# Mutating a minibinder against a CheW-like domain-containing protein

The target is a CheW-like domain-containing protein from Dactylosporangium.

Target sequence: MAITAVTEAPPGLSLVFGVGDLLCALALRDVVETIRPLPVQPLAGTSDFLLGVSVIRGVAVPVIDTARLLGARVERPCRFVTTRTEAYATGPVIGVLPVEPDPTRPPPPALAAAANRLVVAVGVLDSRPLLFLKTGQVRDGA

Starting binder: MSREERERLYRIALREFRKRPNVTLDEAIRMVEDYIRRHKVRGGDELIVVAIFFRALRRARREARQ

Structure prediction before any mutation:
């Protein structure tokens, strides 16, 4: 018998990836995998940051154009970074790093409004701003 | 969308998909598009609606196999 259940990743680890000229992160505990981009079926009449739907592991999930969401330079995606409920189309994955959101650095209000609350904090990595994202329906304060 | 609104939408979507758990992906996409248009869903709420509909479809399909 093999037990393959992933218990929570150690606290303080994040997956860091590029989005245009920005750096972004997701808490590692929210990441299921990073994969090559898959076909996306577009959704008519939706915001431009919603690329559409892809089937990933037999489950259809929305795919977010993270560059469009954040107002960054839009490039062809290098990866899909997946969670249980959605996929982020991103630039290159940098790696898993011990970085956490800094609660004393909330996102600027204009960015928070534009990103529809998906940016939860701003940090710094190697003198560059690092934007922390949360999954769209991840519970607050947990 | 509030947590309560998300829960309500999930129950509505699940009820609809239970009637036809074998809808194709294209048909499910059109159902989501129609909902978004009719209810003028905007911004990041579109993402939430799409996620909810497809979670409901997955649940309905799983139930139909049992």
């Amino acid at each position: 018998m093999a037990i393959t259940a992933v218990t929570e990743a150690p606290p303080g680890l994040s997956l860091v990836f590029g989005v245009g000229d920005l750096l972004c992160a997701l808490a590692l505990r929210d990441v299921v995998e990073t994969i090559r981009p898959l076909p996306v079926q577009p959704l008519a009449g939706t915001s431009d940051f919603l690329l559409g739907v892809s089937v990933i592991r037999g489950v259809a999930v929305p795919v977010i154009d993270t560059a469009r969401l954040l107002g960054a330079r839009v490039e062809r995606p290098c990866r899909f970074v997946t969670t249980r409920t959605e996929a982020y189309a991103t630039g290159p994955v940098i790696g898993v790093l011990p970085v956490e959101p800094d609660p004393t650095r909330p996102p600027p209000p204009a960015l928070a409004a534009a990103a529809n609350r998906l940016v939860v904090a701003v940090g710094v990595l190697d003198s560059r701003p690092l934007l922390f994202l949360k999954t769209g329906q991840v519970r607050d304060g947990a | 969308m509030s947590r309560e609104e998300r829960e309500r939408l999930y129950r509505i979507a699940l009820r609809e998909f239970r009637k036809r758990p074998n809808v194709t992906l294209d048909e499910a996409i059109r159902m989501v598009e129609d909902y978004i248009r009719r209810h003028k869903v905007r911004g990041g709420d579109e993402l939430i609606v799409v996620a909810i509909f497809f979670r409901a479809l997955r649940r309905a399909r799983r139930e139909a196999r049992q």

Nothing here is measured: every structure and every effect on binding is a computed prediction.

## 1. Val50 to Met

Val50 to Met appears detrimental to predicted binding. In the starting design, which is the first template, this valine on binder helix 3 rests against target Leu43 and Pro62. With methionine, the binder cannot be placed reliably, so there are no new contacts to read. The longer side chain may not fit a space that suits a compact one.

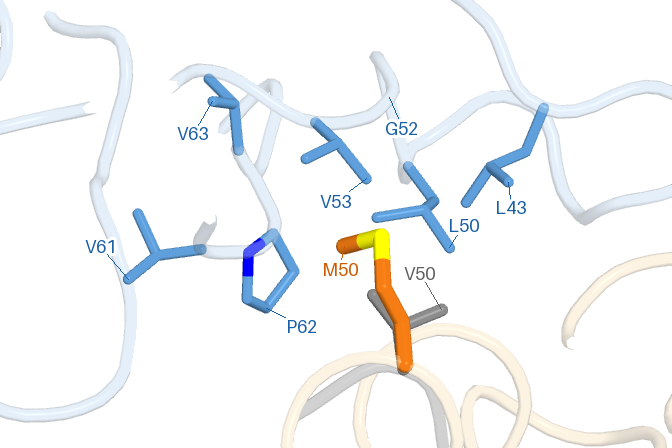
Binder Val50 to Met, overlaid on the template's pose, with the old side chain gray, the new one orange and target residues, including Leu43 and Pro62, blue. Each close-up shows one of several predicted models, with close polar atoms joined by dashes; only those that persist from model to model count as bonds in the text.

## 2. Glu46 to Tyr

As a variant of the template, Glu46 to Tyr is predicted to be a weaker binder. The glutamate, on helix 3, lies against target Thr46 and Ser47 and hydrogen-bonds to both the backbone and the side chain of that serine. The tyrosine candidate has no dependable pose. A bulky ring probably cannot reproduce this close polar fit, and the glutamate stays.

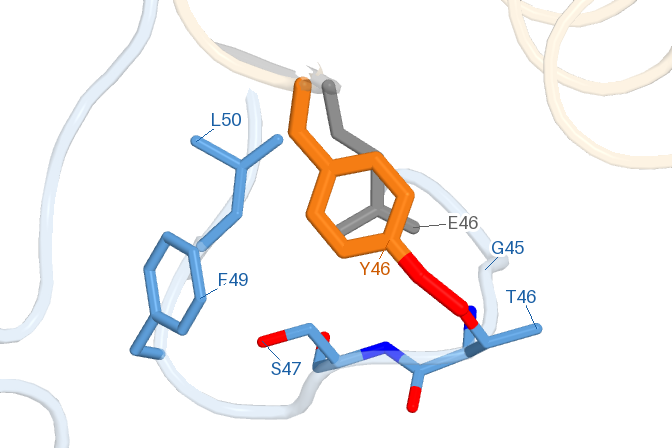
Binder Glu46 to Tyr, with target Thr46, Ser47 and Phe49.

## 3. Glu33 to Asp

If the binder is given Glu33 to Asp, it is expected to bind the target worse. From helix 2, the glutamate touches target Leu43 and Ala44 and hydrogen-bonds to the alanine's backbone. No trustworthy complex emerges with aspartate. Being one carbon shorter, it may bring a charge near the loop without reaching a partner. The template is unchanged.

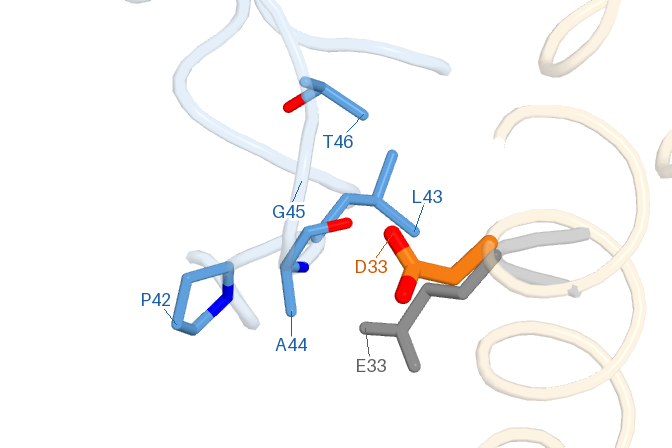
Binder Glu33 to Asp, overlaid on the template's pose, with target Leu43 and Ala44.

## 4. Glu33 to Val

After Glu33 to Val, the modelled binder holds on about as tightly as the template does. Valine still meets target Leu43 but gives up the contact and hydrogen bond with target Ala44. Elsewhere, binder Arg6 gains a hydrogen bond to the backbone of target Gln137. Nonpolar packing or this new bond may offset the loss. With no net gain, the mutation is not kept.

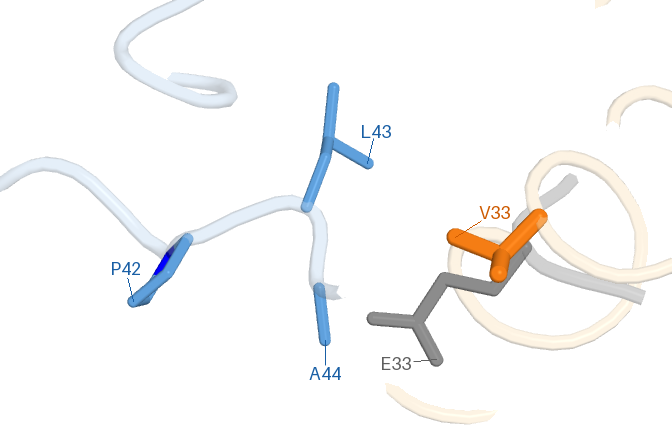
Binder Glu33 to Val, with target Pro42, Leu43 and Ala44.

## 5. Gly44 to Leu

For the Gly44 to Leu candidate, the predicted affinity improves. Glycine, early in helix 3, only grazes target Phe49 and Asn116. Leucine reaches target Phe49, Leu69 and Arg117, and binder Arg55 picks up a contact with target Asp140. The likely gain is the burial of a hydrophobic patch that glycine leaves open, and leucine's greater preference for helices may also help. This candidate becomes the template.

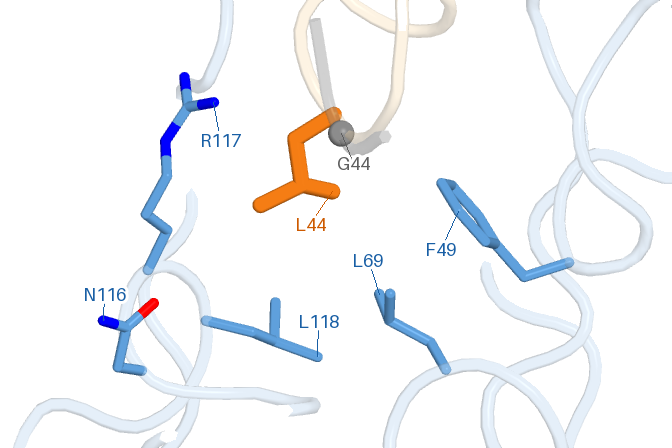
Binder Gly44 to Leu, with target Phe49, Leu69 and Arg117.

## 6. Arg58 to Glu

Arg58 to Glu: no appreciable change in predicted binding. At this helix 3 position, both side chains lean on target Val59. Since reversing the charge matters so little, the contact probably relies on the aliphatic stem they share. The template keeps arginine.

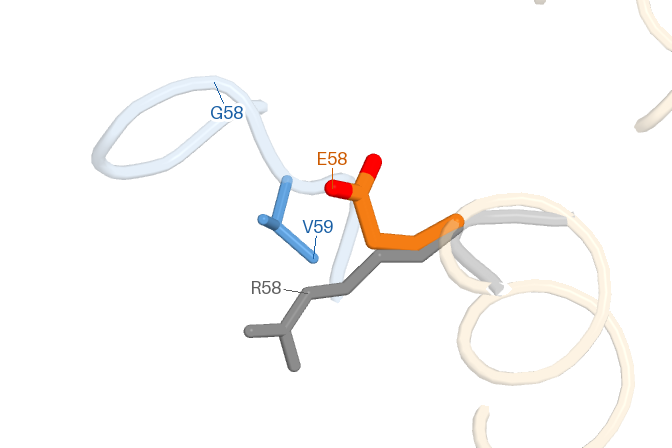
Binder Arg58 to Glu, with target Gly58 and Val59.

## 7. Arg3 to Ser

Arg3 to Ser appears inconsequential for computed binding. Neither residue, at the start of helix 1, makes a lasting contact with the target, so shortening the side chain has little to disturb. The mutation is not carried forward.

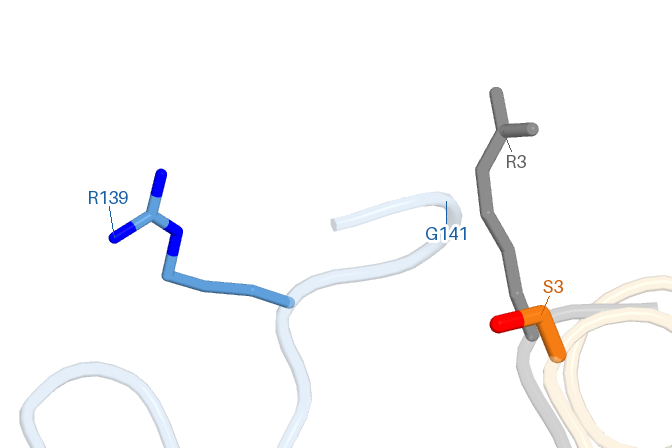
Binder Arg3 to Ser, with target Arg139 and Gly141.

## 8. Arg6 to Gln

Set against the template, the Arg6 to Gln candidate is a stronger binder in the prediction. In the template, this helix 1 arginine only brushes target Gln137, whereas glutamine hydrogen-bonds to the backbone of target Arg139. A neutral amide pairs well with backbone groups, and it may also avoid repulsion from the target's arginine. Gln6 joins the template.

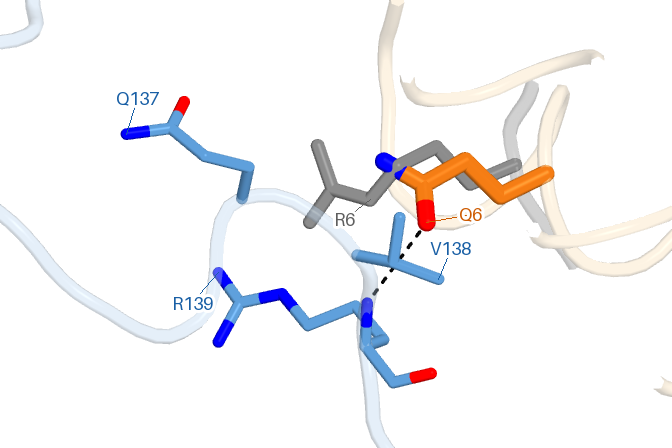
Binder Arg6 to Gln, with target Gln137, Val138 and Arg139.

## 9. Glu46 to Gln

Given Glu46 to Gln, the binder is expected to bind much as before. Glutamine preserves the contact with target Thr46 and the hydrogen bonds to the backbone and side chain of target Ser47. Packing against that serine drops away, as does the contact of binder Leu47 with target Glu86. Hydrogen bonding thus seems to matter more here than negative charge. The template retains glutamate.

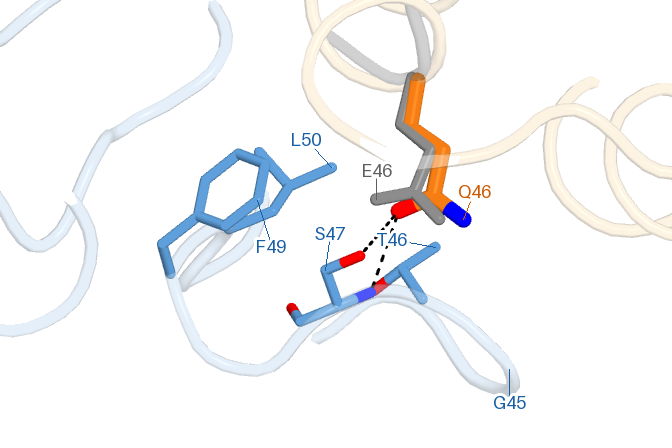
Binder Glu46 to Gln, with target Thr46 and Ser47.

## 10. Glu33 to Met

After Glu33 to Met, the binder is predicted to hold the target more loosely than the template does. Methionine touches target Leu43 and Thr46 but loses the hydrogen bond and contact with target Ala44. Binder Ile36 also parts from target Thr46, and binder Leu47 from target Glu86. Valine forgoes the same hydrogen bond without penalty, so the cost may come from methionine crowding out binder Ile36. The candidate is dropped.

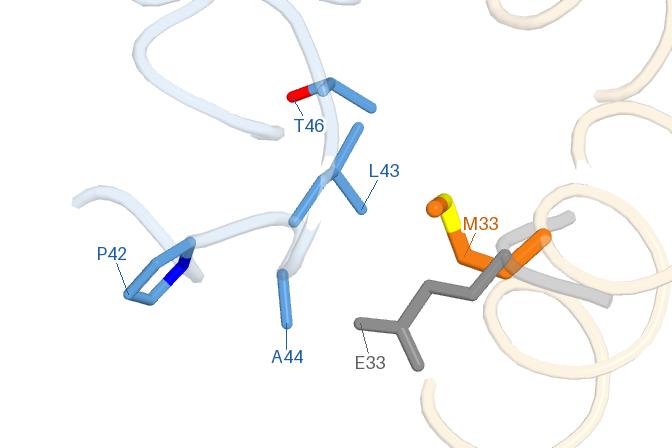
Binder Glu33 to Met, with target Leu43, Ala44 and Thr46.

## 11. Gln6 to Phe

For the Gln6 to Phe candidate, the computed affinity declines. The ring settles against target Val138, but the hydrogen bond to the backbone of target Arg139 disappears. Binder Leu47 trades target Glu86 for target Leu50, and binder Ala51 reaches target Thr85. The added packing apparently does not repay the lost polar bond, so Gln6 stays.

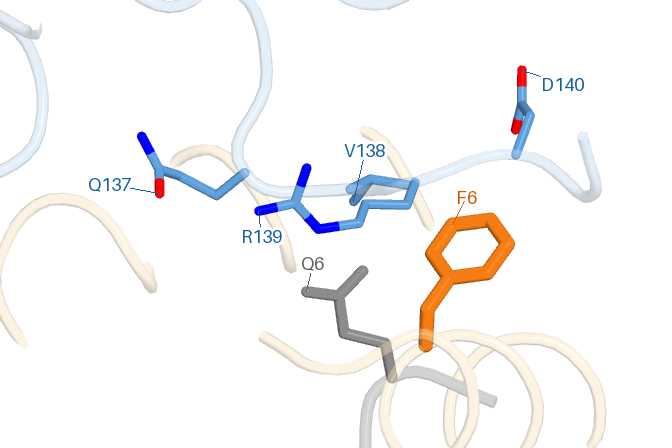
Binder Gln6 to Phe, with target Val138 and Arg139.

## 12. Leu47 to Thr

Leu47 to Thr: a better binder, as modelled. Leucine on helix 3 contacts target Pro62, Ile64 and Glu86, while threonine contacts target Leu50 and Ile64. Binder Arg3 now meets target Arg139, and binder Val50 loses touch with target Leu43. These exchanges do not clearly explain the gain, though a smaller side chain may let the helix seat more comfortably. The template takes on Thr47.

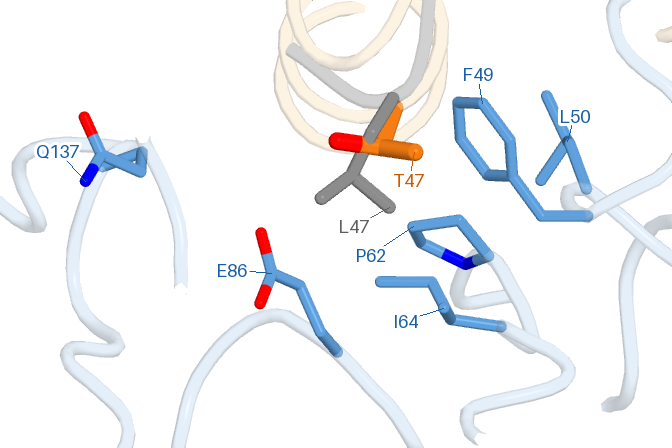
Binder Leu47 to Thr, with target Leu50, Pro62, Ile64 and Glu86.

## 13. Ile52 to Trp

Ile52 to Trp appears severely detrimental to predicted binding. The helix 3 isoleucine only skims target Val138, and tryptophan finds no stable partner on the target. The pose shifts, separating binder Arg3 from target Arg139 and binder Ala51 from target Val138. A hydrogen bond that binder Gln6 makes to the backbone of target Gln137 in this template also breaks. The large ring seems incompatible with the template's seating, and it is discarded.

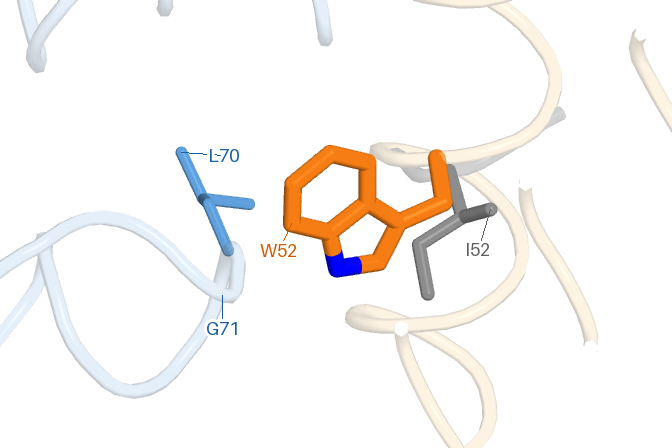
Binder Ile52 to Trp, with the template binder overlaid on the new pose and target Leu70 and Gly71 drawn.

## 14. Leu25 to Gln

As a variant of the template, Leu25 to Gln is computed to be a stronger binder. Leucine on helix 2 makes only glancing contact with target Gln41, Val53, Val55 and Ala60. Glutamine forms a hydrogen bond with target Gln41. A defined pairing between amides is plausibly worth more than a hydrophobic group that is never well packed against the target. This candidate is the new template.

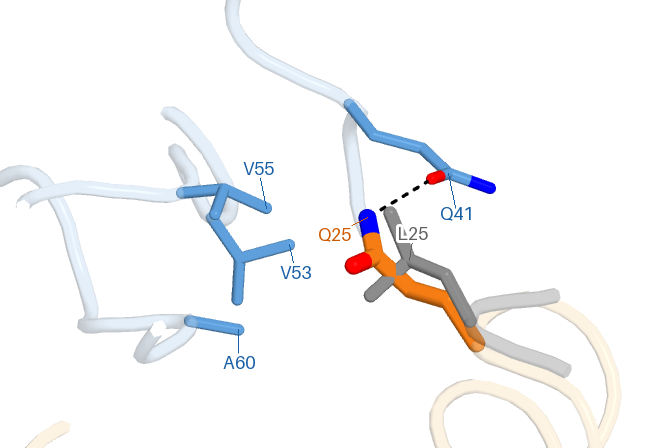
Binder Leu25 to Gln, with target Gln41, Val53, Val55 and Ala60.

## 15. Glu46 to Met

If the binder receives Glu46 to Met, it is predicted to bind worse. Methionine still lies against target Thr46 and Ser47, but the hydrogen bonds to the serine are gone. Glutamine keeps those bonds and is tolerated, which points to them as the main contribution of this position. The template stands.

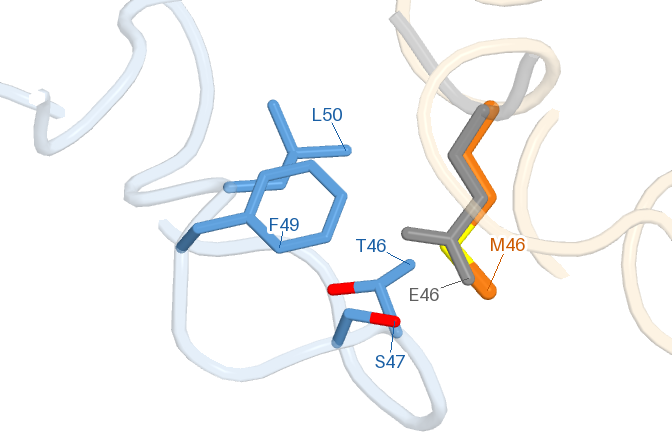
Binder Glu46 to Met, with target Thr46 and Ser47.

## 16. Arg59 to Ala

After Arg59 to Ala, the binder's predicted grip is about as tight as the template's. The arginine, late in helix 3, hardly reaches target Ala142, and alanine makes no persistent contact. So marginal an interaction seems to cost little when removed. The mutation is not adopted.

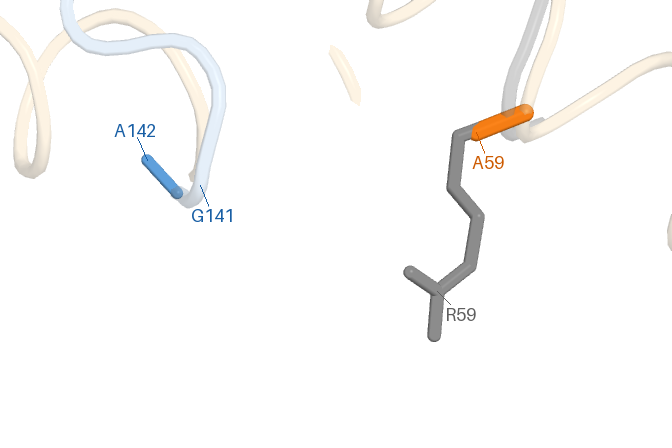
Binder Arg59 to Ala, with target Gly141 and Ala142.

## 17. Glu46 to Arg

For the Glu46 to Arg candidate, the modelled affinity falls sharply. Where glutamate fits against target Thr46 and Ser47, arginine leaves the binder without a credible placement. Its side chain is longer, is positively charged and cannot accept hydrogen bonds as glutamate and glutamine do, any of which could spoil the fit to this loop. Glutamate remains.

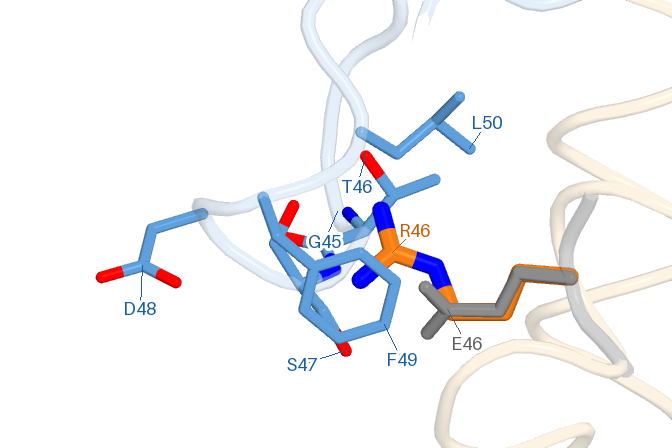
Binder Glu46 to Arg, overlaid on the template's pose, with target Thr46, Ser47 and Asp48.

## 18. Thr47 to Val

Thr47 to Val: essentially no change in expected binding. In the current template, threonine sits against target Pro62 and Ile64, and the similarly shaped valine does the same. This suggests that threonine's advantage over leucine comes from its small, branched shape and owes little to its hydroxyl. Threonine is retained.

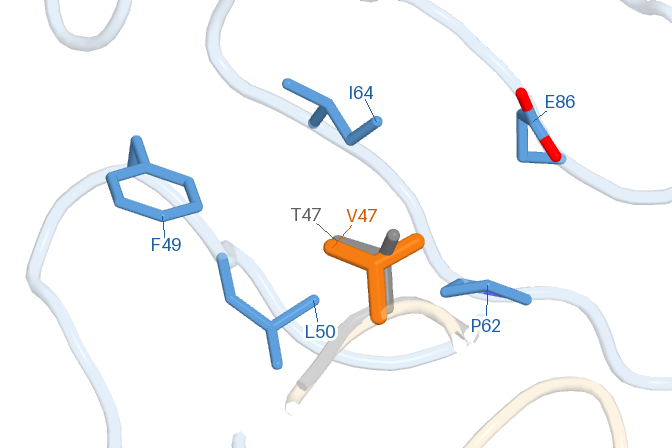
Binder Thr47 to Val, with target Pro62 and Ile64.

## The final design and what the target favors

The best design is candidate 14, which carries Gly44 to Leu, Arg6 to Gln, Leu47 to Thr and Leu25 to Gln. It is predicted to bind far better than the starting design, and its interface is modelled with confidence.

Final binder: MSREEQERLYRIALREFRKRPNVTQDEAIRMVEDYIRRHKVRGLDETIVVAIFFRALRRARREARQ

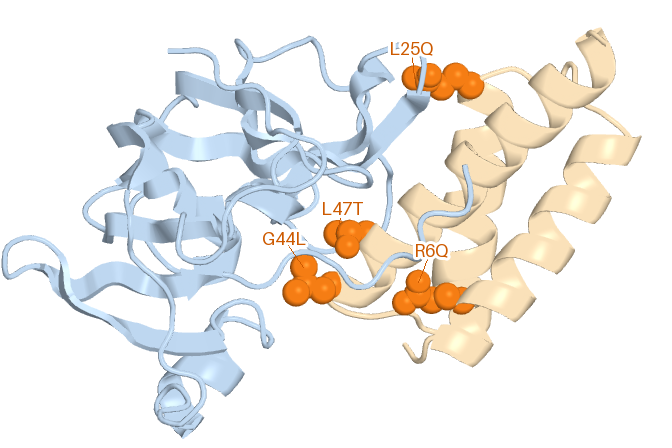
The whole final complex, with the target pale blue, the binder pale orange and the side chains that differ from the start as orange spheres.

The predictions favor a largely hydrophobic center built from binder helices 2 and 3. Binder Ile29 covers target Leu43 and Val53, binder Phe54 covers target Val53 and Ala60, and binder Ile36 and Ile48 meet target Thr46 and Val138 respectively, although none of these is tested by mutation. Leucine at binder position 44 extends the packing to target Phe49, Leu69 and, in the final complex, Leu118. Around target Pro62, compact side chains do best: threonine or valine at binder position 47, and valine at 50.

Around this center, the predictions favor hydrogen bonds to the target's loops. Binder position 46 needs glutamate or glutamine to engage target Ser47. Binder Gln6 bonds to the backbone of target Gln137 and Arg139, and binder Gln25 joins binder Asp26 in bonding to target Gln41. Binder Glu33 reaches the backbone of target Ala44, though valine serves about as well in the starting design.

The changes to avoid in the binder, by these predictions, are tyrosine, methionine and especially arginine at 46, aspartate or methionine at 33, phenylalanine at 6, and added bulk in the form of methionine at 50 or, more seriously, tryptophan at 52. The mutations tried at binder positions 3, 58 and 59 make little difference to predicted binding.